# Shaping a nanobody against a bacterial acetyltransferase

The target is a bacterial acetyltransferase family protein: MNLKIEIVNTQKAIDTCIDIRRQVFIVEQNVSPEEEADDLESIATHFLAYVDEIPAGTARLVKINNNLAQIGMVAVLKDHRNKNIGKLLMKEVISHAEKTGIKYLILGSQSYVVGFYEKFGFKAYGKEFADAGIPHYMMRLELCEAGMSKQKLFISVL

The starting nanobody, numbered sequentially like the target: QVQLQESGGGLVQAGGSLRLSCAASGSNFIVLIMGWYRQAPGKEREFVAGIRLRGKTNYADSVKGRFTISRDNAKNTVYLQMNSLKPEDTAVYYCAVKAYVVPPPGLSGPKILDYWGQGTQVTVSS

Co-folded model of the target and the binder:
Amino acid sequence: MNLKIEIVNTQKAIDTCIDIRRQVFIVEQNVSPEEEADDLESIATHFLAYVDEIPAGTARLVKINNNLAQIGMVAVLKDHRNKNIGKLLMKEVISHAEKTGIKYLILGSQSYVVGFYEKFGFKAYGKEFADAGIPHYMMRLELCEAGMSKQKLFISVL
Amino acid sequence: QVQLQESGGGLVQAGGSLRLSCAASGSNFIVLIMGWYRQAPGKEREFVAGIRLRGKTNYADSVKGRFTISRDNAKNTVYLQMNSLKPEDTAVYYCAVKAYVVPPPGLSGPKILDYWGQGTQVTVSS
Repeated sequence: MNLKIEIVNTQKAIDTCIDIRRQVFIVEQNVSPEEEADDLESIATHFLAYVDEIPAGTARLVKINNNLAQIGMVAVLKDHRNKNIGKLLMKEVISHAEKTGIKYLILGSQSYVVGFYEKFGFKAYGKEFADAGIPHYMMRLELCEAGMSKQKLFISVL
Repeated sequence: QVQLQESGGGLVQAGGSLRLSCAASGSNFIVLIMGWYRQAPGKEREFVAGIRLRGKTNYADSVKGRFTISRDNAKNTVYLQMNSLKPEDTAVYYCAVKAYVVPPPGLSGPKILDYWGQGTQVTVSS
């Protein structure tokens, strides 16, 4: 089994990401699609996961400002679950955010999935809320800037 | 939240020009679409011009060739350059913004919301 995650930037590959989201969220979970998505999708970073060269999962990263980005639309096709694809997607998204200087990552988690994101260091904040009739928490992860705070501390001690 | 500040209205003679501006401010938002609507006395509010995040524009037929919309993404500001003004352009002009917003924790997740300005009067004398 060959697992691969890549950032995609062609419209065809982005459409594949959107199709995976539609299959998971609309067909399986009966959740309405996000309105006005086209403009947001054009500025987002899209991650596509493959199992043996077959599209199997996706995640989306939206830079809100220079310090804050939002992870969303994490979806793994039913036939490819229990293969750690969600974990690999999260690792790649977090790694990319670190490399590009993002300080905070946020996401909305269904309440029963909070434990999955906690394994990556995310912490729930604020009160539970309903989104499309499903209980959710916002979750946040603070990232270290690549080497900067450690280098500043090291220089100060010297 | 997002607040809108409109400016640039006033009185002008037919054939003259005005430039409207609208600045969006607040925290943790991305402006997706900015635009202008207008409402003349006794008439329905109507679309004038819009501009998307990546710069694609759309104009009402009645203003094509005379009005130019533009945006400065660094300032979150939209401009409407109105040339060759006619008495029929007399209206209250409303800034409209569609934004992706991260609300305060505990209310909801990030969502797309619409915001409207208070309106600015444009009067074109004959």

Every structure and binding change here comes from computation, not from experiment.

## The CDR3 loop and its neighbours

Round 1 makes the binder swaps L107N and G109L in CDR3, where both old residues graze target F129 and G109 also grazes M138. Is a colleague right to expect weaker binding?

Prediction: No, binding strengthens, and this design becomes the incumbent. N107 still only brushes F129, but L109 settles against target G108, F129, D131 and H136. Leucine may fill space that glycine left empty, though neither swap is tested alone.

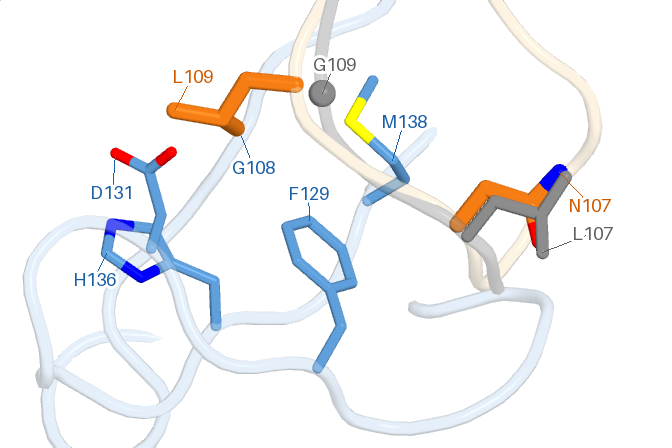
G109L and L107N near target F129, D131 and H136, with old side chains gray, new ones orange and target residues blue. The close-ups each come from a single predicted structure, whose polar contacts are dashed; the text goes by what most predictions agree on, which may be fewer bonds.

Round 2 tries R54Y in CDR2, where arginine skims target S42, and P110Y in CDR3, where proline rests on target Q70 and M138. Does recognition improve?

Prediction: No, it worsens greatly. Y54 gains contact with S42, but Y110 finds no stable partner. Proline's compact ring may both fit this spot and brace the loop.

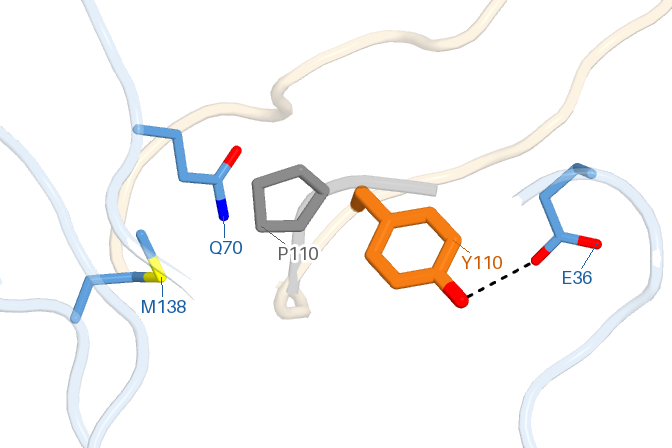
P110Y with target E36, Q70 and M138.

Round 3 pairs Y100R with L109R in CDR3. Y100 lies against target L40 and I64 and hydrogen-bonds to Q70, while L109 covers the F129 patch. What is the verdict?

Prediction: Strongly unfavourable. The modelled complex is too uncertain to read contacts from. Losing the tyrosine's combination of packing and hydrogen bonding is one plausible cause.

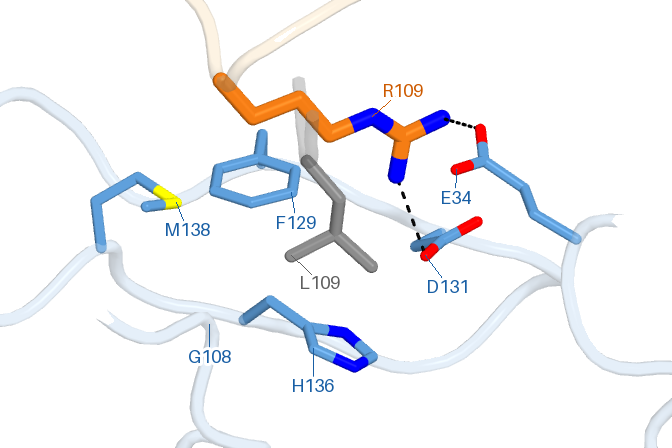
L109R with target F129, D131, H136 and M138.

Round 4 combines N28S with Y100K. In CDR1, N28 hydrogen-bonds to target N65 and leans on L68; Y100 touches target L40, I64 and Q70. Is a sceptic right to expect poorer binding?

Prediction: Yes, binding weakens. The shorter S28 loses the hydrogen bond. K100 keeps the tyrosine's partners and adds a salt bridge to target E34, but its positive charge sits near target R60. That repulsion or the lost bond could outweigh the gain.

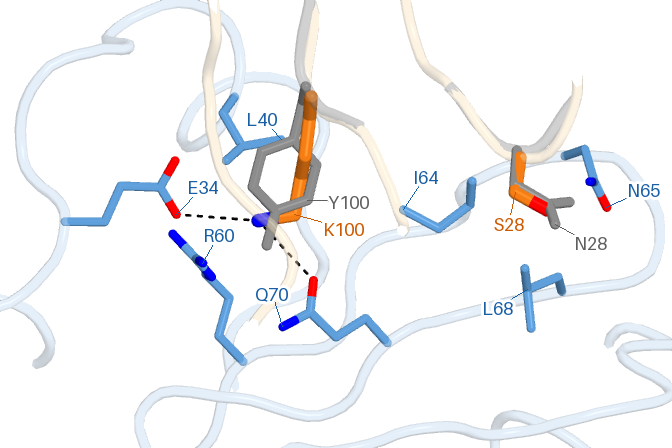
Y100K and N28S with target E34, R60, N65 and Q70.

Round 5 brings F29A in CDR1 and G106L in CDR3. F29 barely reaches target I64, and G106 skims target G126, K127 and F129. Is the target recognised better?

Prediction: No, far less well. A29 still grazes I64, while L106 has no lasting contact. Such light contacts explain little; the phenylalanine may support its own loop, or the glycine may permit a turn that leucine resists.

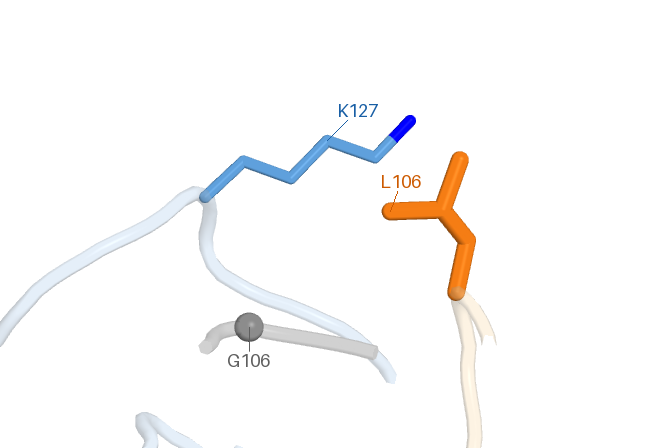
G106L near target K127, with the old binder laid onto the new pose.

Round 6 tries Y100L, replacing the tyrosine that touches target L40, I64 and Q70, and N107L, replacing the asparagine that brushes target F129. How does it rate?

Prediction: Unfavourably; binding goes down. L107 grazes F129 as before, and L100 keeps only L40. A hydrophobic side chain alone seems insufficient here, since leucine cannot supply the hydrogen bond to Q70.

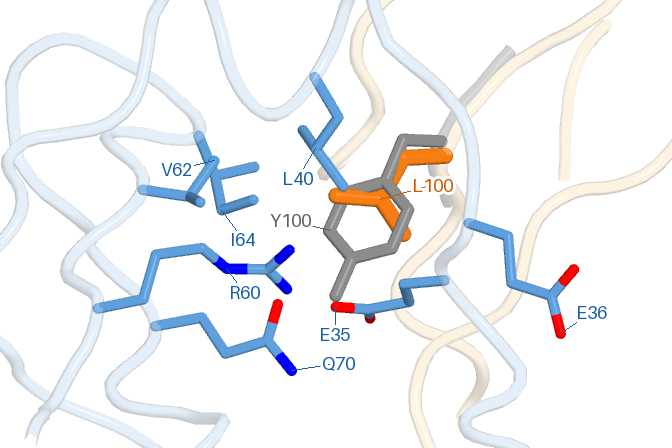
Y100L with target L40, I64 and Q70.

## Around target N65 and the acidic stretch

Round 7 pairs N28F, at the contact with target N65 and L68, with P110L, at the contact with target Q70 and M138. A colleague suspects weaker binding. Is that so?

Prediction: Yes, much weaker, and no reliable pose emerges. Phenylalanine cannot make asparagine's hydrogen bond, and leucine lacks proline's rigidity, so either could be responsible.

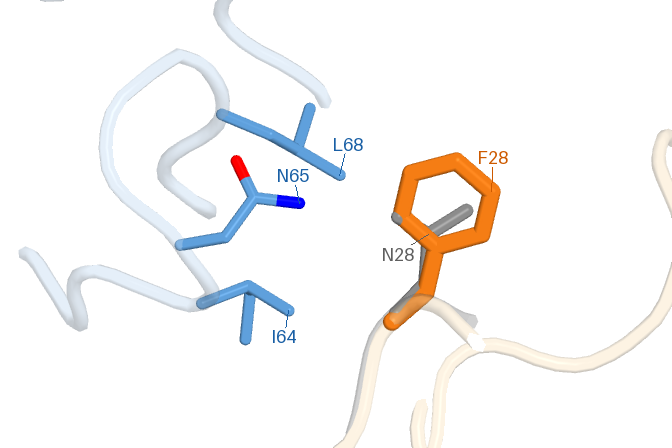
N28F with target I64, N65 and L68.

Round 8 makes L32R in CDR1, where leucine meets target D39 and L40, and I112Y in CDR3, where isoleucine meets target E36 and A37. Does recognition benefit?

Prediction: No, it is about the same, and the incumbent stays. R32 forms a salt bridge with D39 but leaves L40. Y112 lies against target E34, E35 and L40, hydrogen-bonding to the backbone of E35 and A37. The new polar bonds may only repay the cost of displacing water.

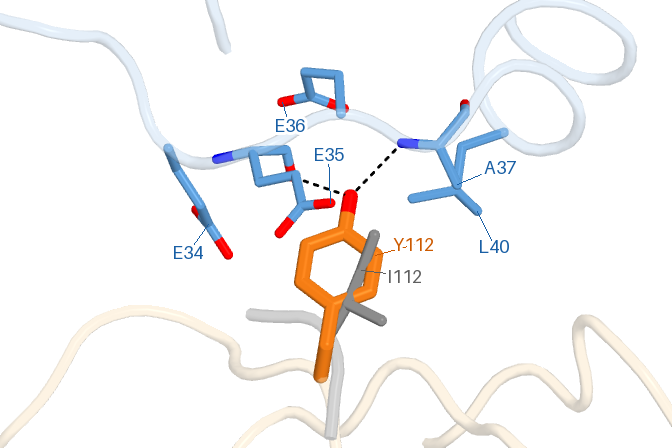
I112Y with target E34, E35, A37 and L40.

Round 9 changes CDR2 with L53I and N58K. L53 sits against target I43, while N58 has no regular partner on the target. What verdict do these earn?

Prediction: Favourable; binding rises, and this becomes the incumbent. I53 still meets I43, and K58 makes no steady contact, so the contacts do not explain the gain. Isoleucine's branching might suit the loop, or the added positive charge might favour the acidic stretch from a distance.

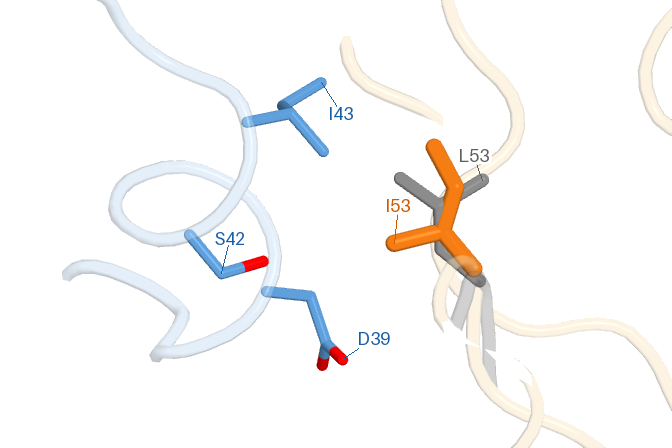
L53I with target D39, S42 and I43.

## The L40 and F129 patches

Round 10 tries L32H, beside target D39 and L40, and L109M, on target G108, F129, D131 and H136. Would you agree with a colleague who expects poorer binding?

Prediction: Your colleague is right, by a wide margin. H32 loses L40, M109 loses H136, and binder Y100 slips off target V62, which it touches in the incumbent. Other variants shed these contacts without such a penalty, so the cause is unclear; histidine's rigid polar ring may fit poorly.

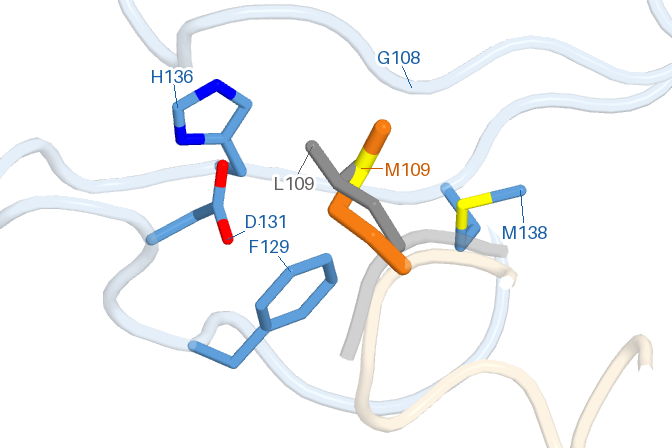
L109M with target G108, F129, D131 and H136.

Round 11 combines Y100W with I112P. Y100 contacts target L40, V62 and I64 and hydrogen-bonds to Q70; I112 now only grazes target A37. Does recognition sharpen?

Prediction: No, it falls steeply. W100 touches L40, V62 and Q70 but loses I64 and the hydrogen bond, while P112 has no stable contact. The larger ring may fit badly, or proline may distort the loop's base.

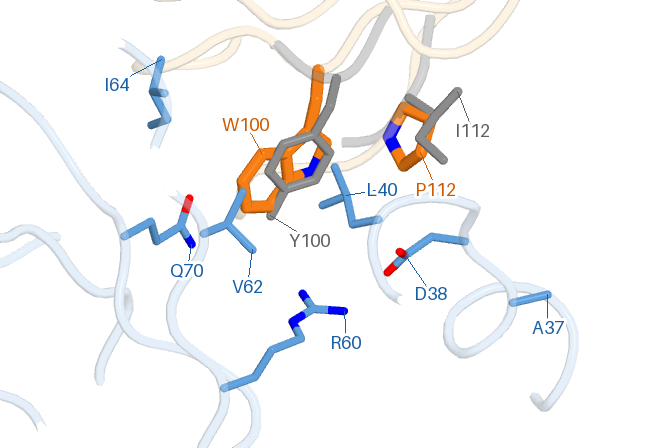
Y100W and I112P with target A37, L40, V62, I64 and Q70.

Round 12 makes P105N, where the CDR3 proline rests on target Y125 and G126, and L109G, where leucine covers the F129 patch. What is the verdict?

Prediction: Neutral; binding is flat, and the incumbent remains. Both new residues touch the target only lightly, but binder N107 gains a hydrogen bond to the backbone of target K127, as does binder R54 to that of S42. These may offset the lost packing, so L109 does not look indispensable.

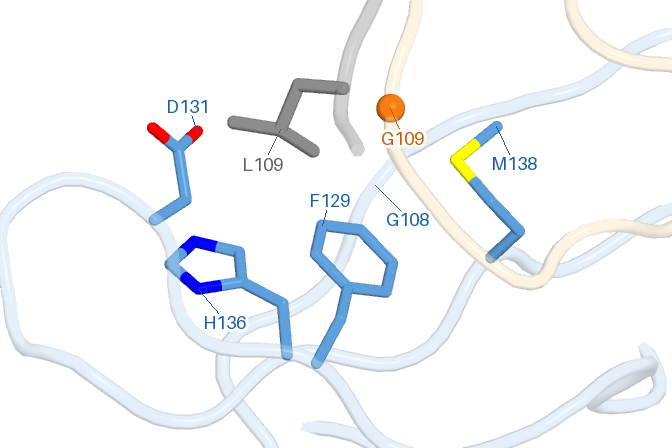
L109G with target F129, D131, H136 and M138.

Round 13 pairs I53T, against target I43, with L109K, on the F129 patch. Is a doubter right that binding suffers?

Prediction: No, binding is comparable, and neither swap is kept. T53 retains I43. K109 keeps all of leucine's partners and adds a salt bridge to target D131. Lysine's carbon chain can probably stand in for leucine, with the charge pair bringing little net benefit.

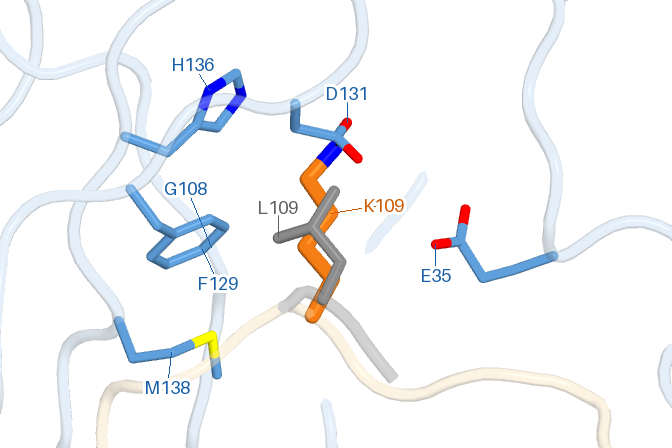
L109K with target G108, F129, D131 and H136.

## The edge at target Y125

Round 14 tries F29L, where phenylalanine grazes target I64, and P105I, where proline lies on target Y125 and G126. Does the binder recognise its target better?

Prediction: No, recognition is essentially unchanged, and the incumbent stands. L29 still grazes I64, and I105 only skims Y125 and G126. Close packing at this edge appears optional, and leucine may preserve enough bulk at position 29.

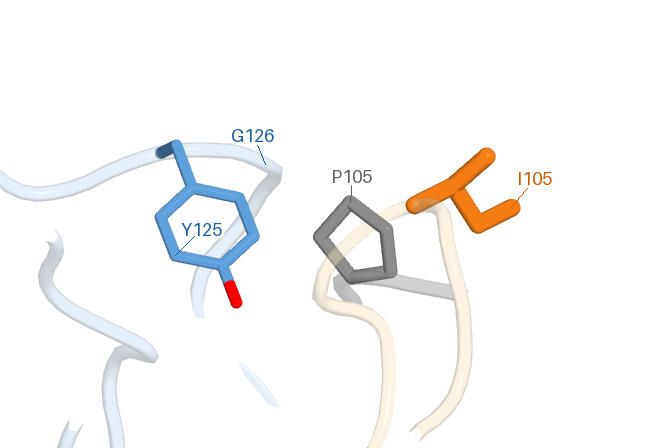
P105I with target Y125 and G126.

Round 15 combines K98E and P105N in CDR3. K98 has no steady target contact in the incumbent, and P105 rests on target Y125 and G126. How should we judge them?

Prediction: Favourably; binding improves, and both swaps are kept. E98 has no regular partner, and N105 touches lightly. Binder R54 and N107 gain hydrogen bonds to the backbone of target S42 and K127, binder Y100 reaches target E35, and L109 loses H136. Both hydrogen bonds also appear in round 12 without a gain, so they alone do not explain this result.

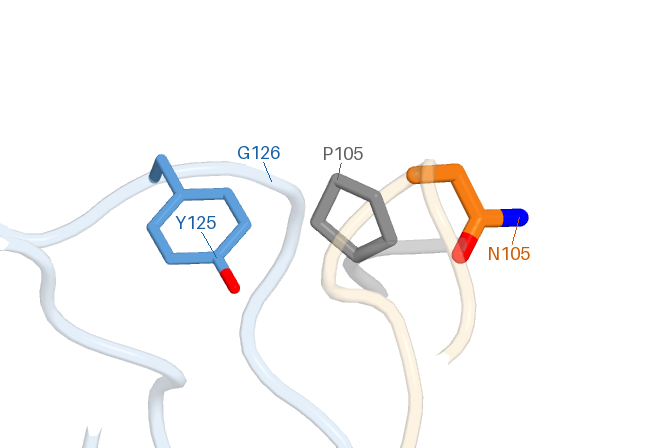
P105N beside target Y125 and G126.

## What this target wants

The best design carries L53I, N58K, K98E, P105N, L107N and G109L, and is predicted to bind far better than the start: QVQLQESGGGLVQAGGSLRLSCAASGSNFIVLIMGWYRQAPGKEREFVAGIRIRGKTKYADSVKGRFTISRDNAKNTVYLQMNSLKPEDTAVYYCAVEAYVVPPNGNSLPKILDYWGQGTQVTVSS

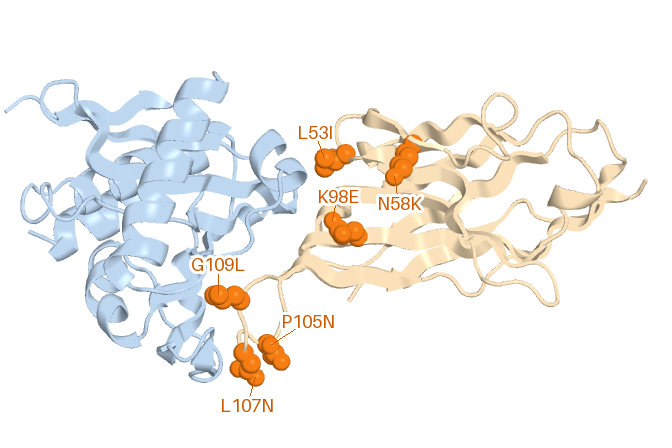
The final complex, with the target pale blue, the binder pale orange and changed side chains as orange spheres.

The predictions favor tyrosine at binder position 100, spanning target L40, V62 and I64 while hydrogen-bonding to Q70. They also favor proline at 110 against target Q70 and M138, and asparagine at 28 for its bond to target N65. Every design replacing one of these fares worse, though always alongside a second swap.

Around that core, the modelled interface uses hydrophobic binder residues I30, L32, I53 and V102 on target L40, I43, I64 and I106. Binder R52 and K111 pair with target D39 and D131, while binder R54, N107 and I112 hydrogen-bond to the target's backbone.

Binder positions 105 and 109 look more forgiving, although designs with arginine or methionine at 109 fare badly. The predictions also caution against combining a small residue at 29 with a bulky one at 106, against histidine at 32 or proline at 112, and against assuming that an extra salt bridge means tighter binding.